Shaping a nanobody to a plant J domain

The site on this J domain-containing protein from rosids poses a problem of mixed chemistry. Its helices present aromatic and aliphatic side chains among lysines, arginines and carboxylates, so a binder has to cover greasy surface without stranding charged groups away from water.

The target sequence: MQGDEARLLLGFPPDSRPTPSQIKAAYRKKVWESHPDLFPVHQKPSAESKFKLIAEAYACLQSGNSPTFICF

The starting nanobody (VHH): QVQLVESGGGLVRPGGSLRLSCAASGSLSDDSDMGWYRQAPGKQRELVARILDADLINYADSVKGRFTISRDNAKNAVYLQMNSLKPEDTAVYYCNAGDLFNRGISYWGQGTQVTVSS

Computed backbone of the complex, before any changes:
């Protein structure tokens, strides 16, 4: 995914440059909200998919802080 | 390796209160969450409350407004204040510690019995 997409997934404006501390705080909150034990059985796959996207976005922003950086 | 030791369970009448405590031995990371699950006879274990920090807390709908979870990071301890107890709260209560980012890591206490009966 691109850095703009990763920032949006973590709740940041696409042109922003959040600090590593801000990125981790947003990541912690997003992962917290997606915990499967918060959801009935039929919604657990969707919560897991959201968790994976959030984890990918976090890994992307740790690799680079450029709006156009592409994560694989 | 983390070991969790629960205390504070017991027998109370409906409307009563109990405070559960759980202490962790060993090191928990800054990204470790703690919480309480419960299991009544013949039922699946269910989440009661979980906490990462003061702003990141979840409650089961059935306990909201009656139960309060808190955590002391200096002591690696988690607490559950249970007020307005009902017979349906009767269960073995288990302390749990996990890792926010590695959901395969999970530590469980031995459980403490809570019985709410006339």
């Amino acid at each position: 995914m691109q850095g703009d997409e990763a920032r949006l997934l973590l709740g940041f404006p696409p042109d922003s440059r959040p600090t590593p501390s801000q990125i981790k705080a947003a990541y912690r909150k997003k992962v917290w909200e997606s915990h499967p034990d918060l959801f009935p059985v039929h919604q657990k796959p969707s919560a897991e998919s959201k968790f994976k996207l959030i984890a990918e976005a976090y890994a992307c922003l740790q690799s680079g802080n450029s709006p156009t950086f592409i994560c694989f | 390796q983390v070991q969790l030791v629960e205390s504070g369970g017991g027998l109370v009448r409906p409307g009563g209160s109990l405070r559960l405590s759980c202490a962790a031995s060993g090191s928990l990371s800054d990204d470790s969450d703690m919480g309480w699950y419960r299991q009544a006879p013949g039922k699946q274990r269910e989440l009661v409350a979980r906490i990462l920090d003061a702003d990141l807390i979840n409650y089961a709908d059935s306990v909201k407004g009656r139960f309060t979870i808190s955590r002391d990071n200096a002591k690696n301890a988690v607490y559950l204040q249970m007020n307005s107890l009902k017979p349906e709260d009767t269960a073995v209560y288990y302390c749990n510690a996990g890792d926010l980012f590695n959901r395969g890591i999970s530590y469980w206490g031995q459980g403490t019995q809570v019985t709410v009966s006339s």

Numbering runs sequentially along each chain rather than by an antibody scheme. All structures and binding outcomes here are computed predictions, not measurements.

At the start, the binder's Asp33, Arg50, Leu52, Leu56, Asn58 and Leu100 surround target Trp32, while its Asp31 and Asp53 pair with target Arg28. Each mutant is made from the best design so far and compared with it.

1. With F101Y and R103F, both in CDR3, the predicted affinity rises. Tyr101 keeps the old phenylalanine's contacts with target Tyr27 and Val31 but leaves Arg28. Phe103 gives up the arginine's hydrogen bond to target Ser34 and lies against His35, Pro36 and Phe51, a ring-rich patch that plausibly prefers another ring. Elsewhere, binder Arg50 gains a hydrogen bond to the backbone of target Trp32, and binder Asp53 loses its salt bridge. Both replacements are carried forward.

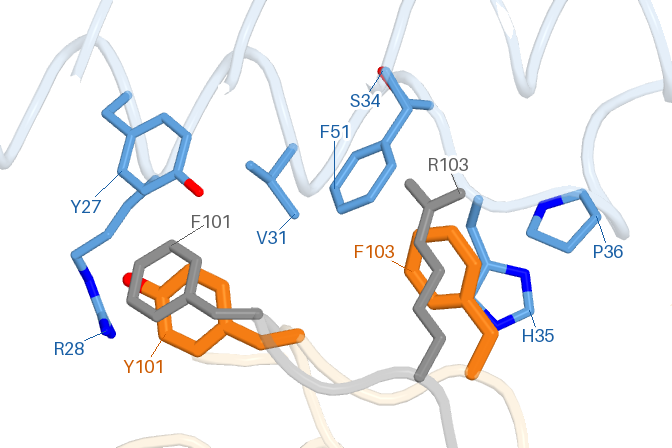
R103F and F101Y near target Tyr27, Val31, Pro36 and Phe51, with old side chains gray, new ones orange and target residues blue. These views use one predicted model apiece and draw its polar contacts as dashes; only those that persist from model to model count as bonds in the text.

2. Edited by D33F, N58D and F103Y, the binder is expected to hold the target more strongly. In CDR1, Phe33 covers target His35 as well as Trp32, probably a better use of this surface than a carboxylate. Asp58 in CDR2 retains the hydrogen bond to Trp32. Tyr103 trades target His35 for Glu48, which may suit its polar tip, and the Asp53 salt bridge returns. All three are kept, with the credit shared.

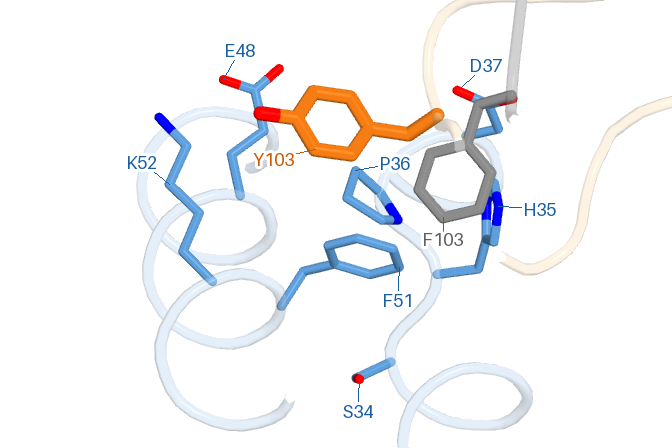
F103Y beside target Pro36, Glu48 and Phe51.

3. D53S with D58R, both in CDR2, probably makes a weaker binder. Ser53 cannot replace the salt bridge to target Arg28, and Arg58 only grazes Trp32, where the aspartate accepted a hydrogen bond. Shifting charge toward positive near a basic helix may add to the cost.

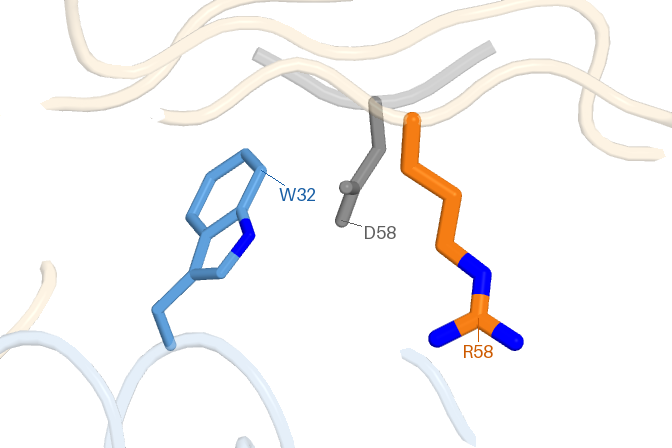
D58R next to target Trp32.

4. Carrying D58N and Y103P, the binder is predicted to bind less well than the best design so far. Asn58 preserves the aspartate's contacts. Pro103 still meets target Pro36 and Phe51 but swaps Glu48 for His35, and binder Leu56 slips off Arg28 and Lys29. Proline's smaller surface and constrained backbone are plausible causes.

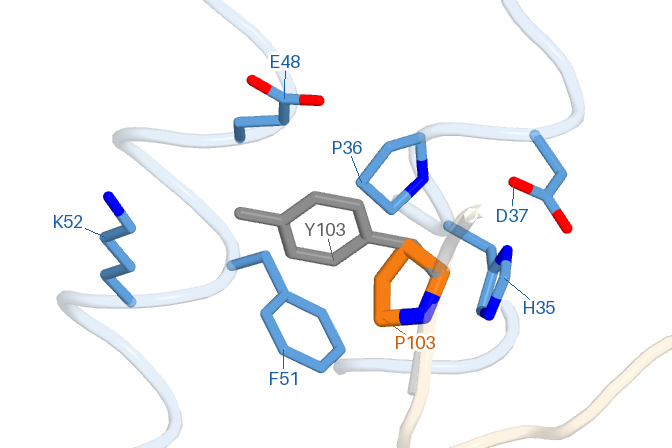
Y103P among target His35, Pro36, Glu48 and Phe51.

5. With L56F in CDR2 and S106G in CDR3, the computed affinity stays about where it was. Phe56 rests on target Arg28, Lys29 and Trp32 just as leucine did, and position 106 remains marginal to target Asp37. Binder Asn102 picks up a backbone hydrogen bond to target His35, to no evident benefit. Neither replacement is kept.

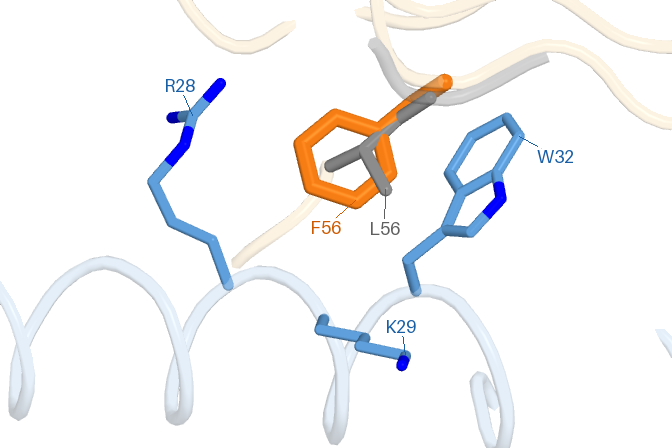
L56F against target Arg28, Lys29 and Trp32.

6. If the binder takes F33Y, A54D and D58N, it is predicted to bind less strongly. Tyr33 and Asn58 reproduce their predecessors' contacts, and position 54 in CDR2 stays clear of the target. Binder Leu56 loses target Arg28, but otherwise the contacts do little to explain the decline.

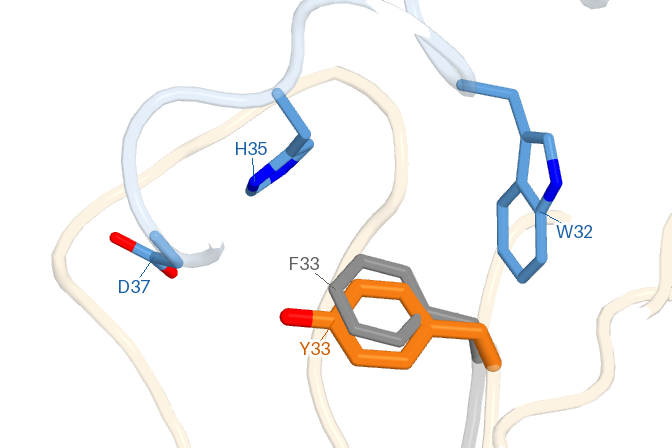
F33Y beside target Trp32 and His35.

7. The combination of D31E, F33H and Y103H is predicted to be a far worse binder. Glu31 keeps the salt bridge to target Arg28, and the histidines even add hydrogen bonds, from position 33 to target His35 and from 103 to Glu48. Binder Leu100, however, loses its backbone hydrogen bond to His35. The new polar bonds may be poor payment for the larger, greasier rings removed.

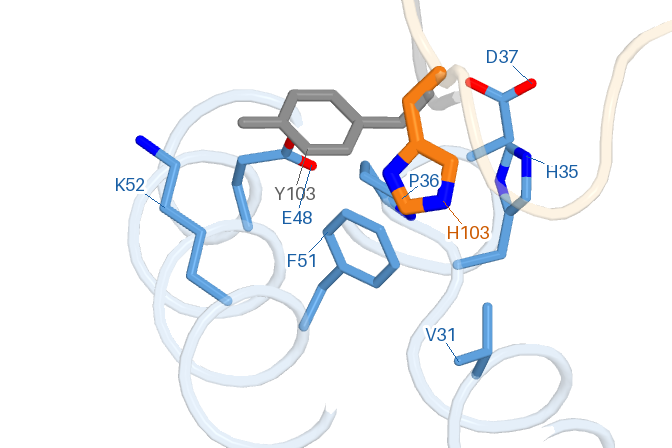
Y103H near target His35, Pro36, Glu48 and Phe51.

8. Carrying R50H, I57L and L100F, the binder falls far below the best design so far in predicted affinity. His50 in CDR2 lacks the arginine's hydrogen bond to the backbone of target Trp32, and position 57 stays peripheral. Phe100 in CDR3 meets target Arg28, Val31 and Trp32 as leucine did, but binder Tyr101 comes off Val31, hinting that the bulkier ring crowds its neighbour.

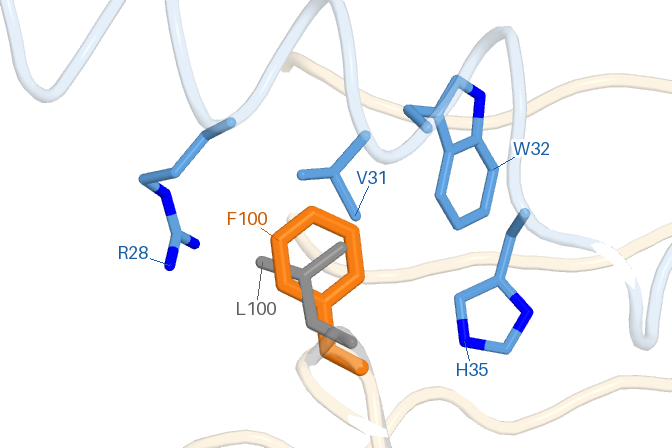
L100F among target Arg28, Val31, Trp32 and His35.

9. With I57N, Y101R and Y103N, the modelled affinity drops steeply. Position 57 remains on the fringe. Arg101 abandons target Val31 and only brushes Tyr27 and Phe51, while the shorter Asn103 no longer reaches Glu48. Stripping both rings from CDR3 probably leaves this nonpolar surface poorly covered.

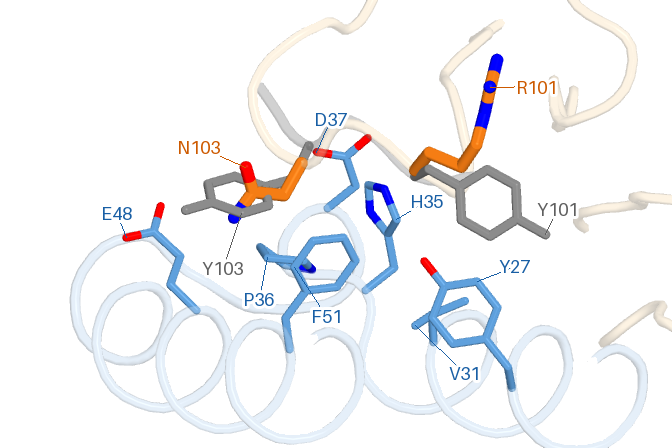
Y103N and Y101R near target Tyr27, Val31, Pro36 and Phe51.

10. Given D58H, L100Y and Y103R, the binder is expected to bind far less strongly. No reliable complex emerges, so new contacts cannot be read. The replacements remove the aspartate bonded to target Trp32, the leucine on Val31 and Trp32, and the ring on Pro36 and Phe51; any could matter.

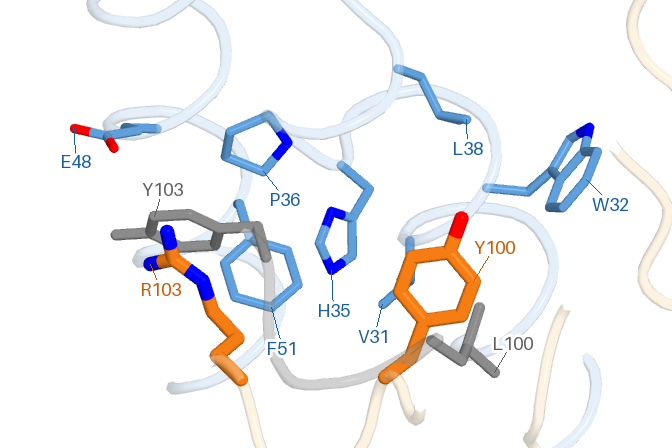
L100Y and Y103R with target Val31, Trp32, Pro36 and Phe51.

11. L56F with Y101G probably gives a weaker binder. Phe56 again keeps the leucine's contacts, whereas glycine has no side chain to lay on target Tyr27 and Val31. Since L56F was tolerated in mutant 5, the missing tyrosine is the likelier cause.

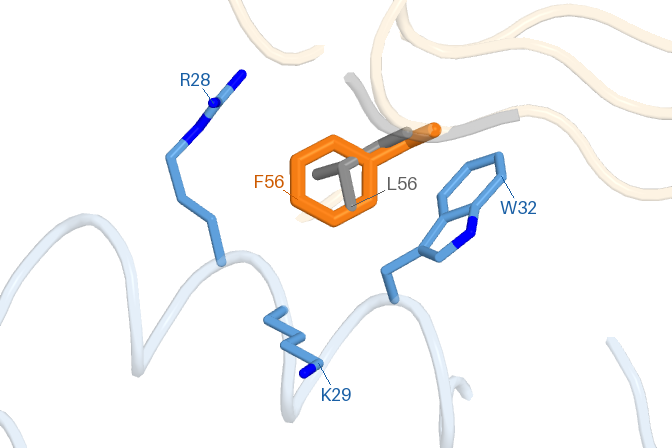
L56F alongside target Arg28, Lys29 and Trp32.

12. Carrying D31S and R50S, the binder is predicted to outperform the best design so far. Ser31 gives up the salt bridge to target Arg28, and Ser50 still touches Trp32 but loses Leu38 and the backbone hydrogen bond. Binder Asp58 also leaves Trp32. In return, binder Phe33 and framework Leu47 close onto target Leu38, and framework Tyr37 hydrogen-bonds to the backbone of target Asp37. Removing the long arginine may let the surfaces settle together. Both replacements are carried forward.

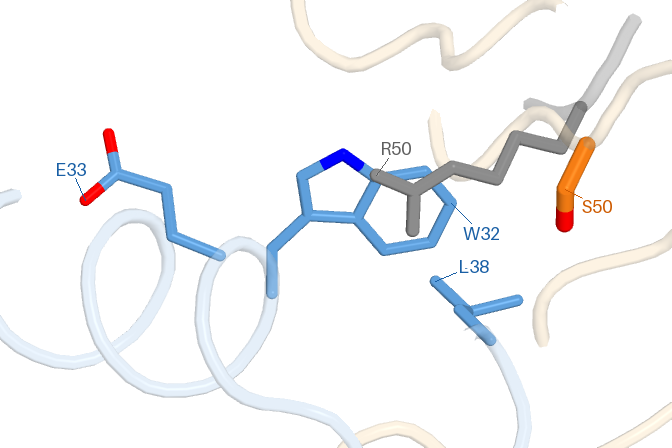
R50S near target Trp32, Glu33 and Leu38.

13. With I51V and L100I, the predicted affinity falls sharply. Position 51 in CDR2 hardly meets the target either way. Ile100 keeps target Arg28 and Val31 but loses Trp32 and the backbone hydrogen bond to His35, and new hydrogen bonds elsewhere do not compensate. Branching next to the backbone may spoil a fit that depends on leucine's shape.

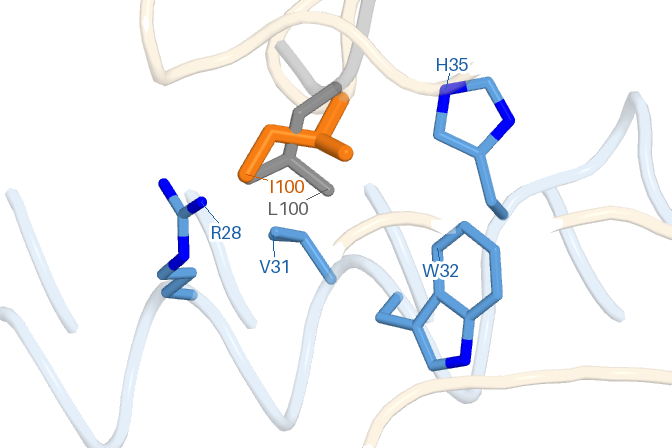
L100I facing target Arg28, Val31, Trp32 and His35.

14. If edited by I51W, L52F and Y103K, the binder is expected to bind much more weakly. Trp51 stays marginal, and Phe52 touches target Trp32 as leucine did. Lys103 forms a salt bridge with target Glu48 but vacates Phe51. An exposed ion pair may be worth less than aromatic packing, though the added bulk in CDR2 could also be responsible.

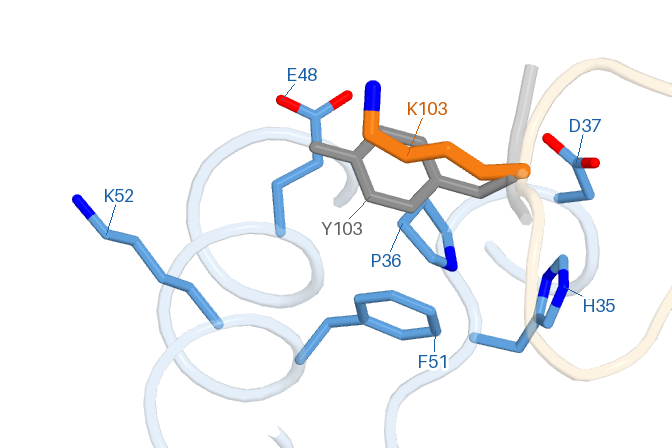
Y103K beside target Pro36, Glu48 and Phe51.

15. D53L with Y103W makes a far poorer binder by prediction, with no dependable pose. Leucine cannot pair with target Arg28 as Asp53 did, and tryptophan may be too large for the tyrosine's place by Pro36 and Phe51.

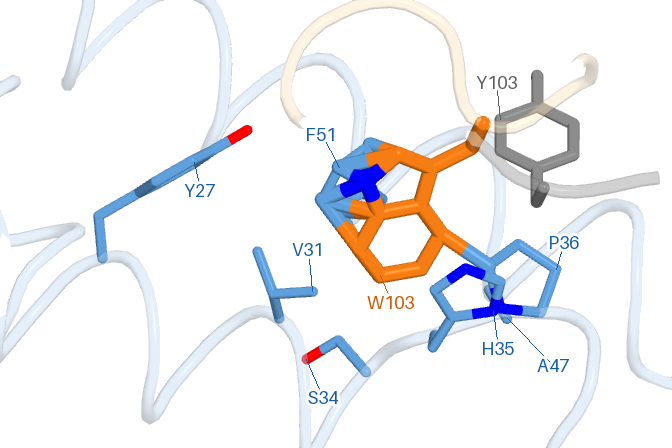
Y103W with target His35, Pro36 and Phe51.

16. Carrying I57M and Y101R, the binder is predicted to bind far worse than the best design so far, and its placement is uncertain. Ile57 contributed little direct contact, so suspicion falls on exchanging the ring on target Tyr27 and Val31 for a cation near Lys24 and Arg28.

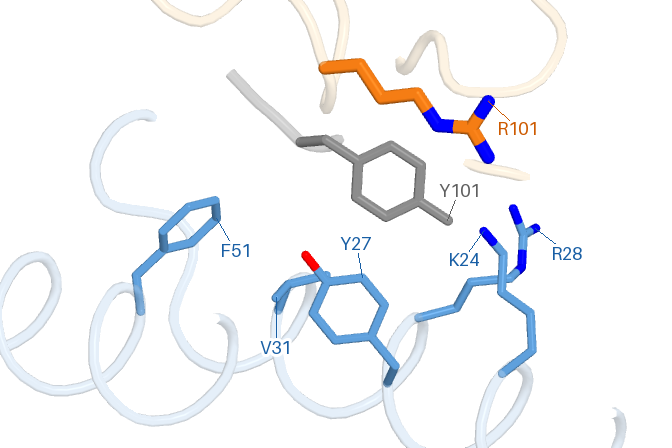
Y101R, laid onto the earlier design's pose, near target Lys24, Tyr27, Arg28 and Val31.

17. With L56G and D99L, the computed affinity collapses, leaving no trustworthy pose. Glycine removes the side chain covering target Lys29 and Trp32. Asp99 in CDR3 made a backbone hydrogen bond to target His35; leucine could too in principle, but may alter the loop's shape.

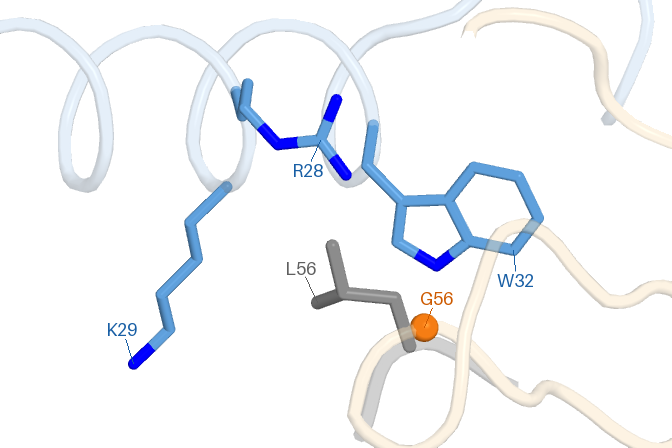
L56G, laid onto the earlier design's pose, by target Arg28, Lys29 and Trp32.

18. If the binder receives L52W and L100H, it is predicted to bind far less strongly, again without a credible complex. Both leucines lay against target Trp32, where a bulky indole and a polar imidazole may fit poorly.

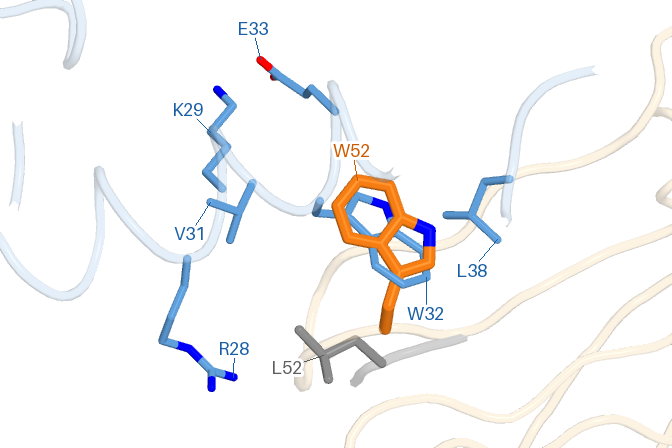
L52W, laid onto the earlier design's pose, near target Arg28, Val31 and Trp32.

19. D99T with Y103H probably yields a much weaker binder, with no well-defined pose. Threonine might disturb the backbone that bonds to target His35, and histidine offers Pro36 and Phe51 less nonpolar surface than tyrosine did.

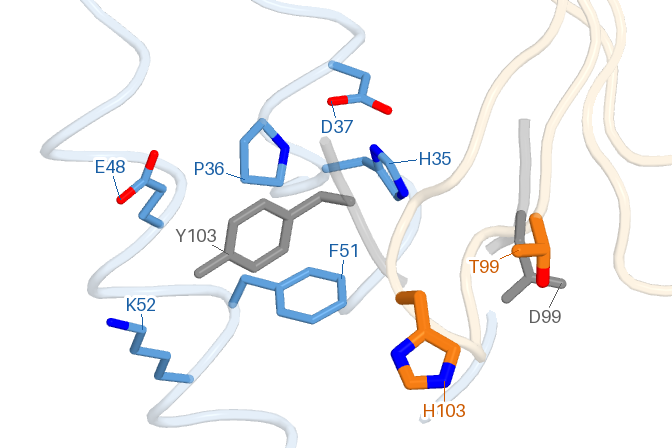
Y103H and D99T, laid onto the earlier design's pose, near target His35, Pro36, Glu48 and Phe51.

The best design overall is mutant 12, which carries D31S, D33F, R50S, N58D, F101Y and R103Y. Its modelled interface is confident, and it is predicted to bind far better than the starting nanobody.

Its sequence: QVQLVESGGGLVRPGGSLRLSCAASGSLSDSSFMGWYRQAPGKQRELVASILDADLIDYADSVKGRFTISRDNAKNAVYLQMNSLKPEDTAVYYCNAGDLYNYGISYWGQGTQVTVSS

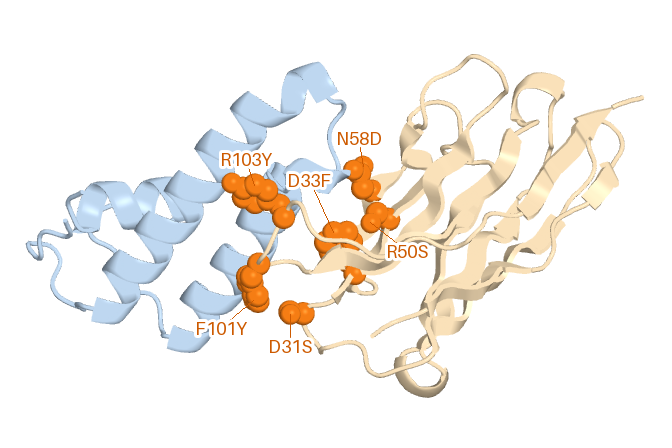
The whole final complex, with the target pale blue, the binder pale orange and side chains that differ from the start as orange spheres.

Because replacements always came in groups, preferences at single positions remain inferences. The predictions favor a largely nonpolar collar around target Trp32, built from binder Phe33, Leu52, Leu56 and Leu100, with phenylalanine tolerated at 56. A small residue at 50 appears to leave room for binder Phe33 and Leu47 to reach target Leu38. In CDR3 they favor tyrosine at 101, on target Tyr27 and Val31, and tyrosine or phenylalanine at 103, on Pro36 and Phe51.

Polar anchors complete the modelled interface: binder Asp53 pairs with target Arg28, the binder backbone at 99 and 100 bonds to target His35, and binder Tyr37 and Gly104 bond to target Asp37. The salt bridge from binder position 31 looks dispensable. The predictions argue against reshaping Leu100, replacing Asp53 or Asp99, enlarging Leu52, or trading the binder's aromatic rings for small, polar or charged side chains, even when that buys a hydrogen bond or salt bridge.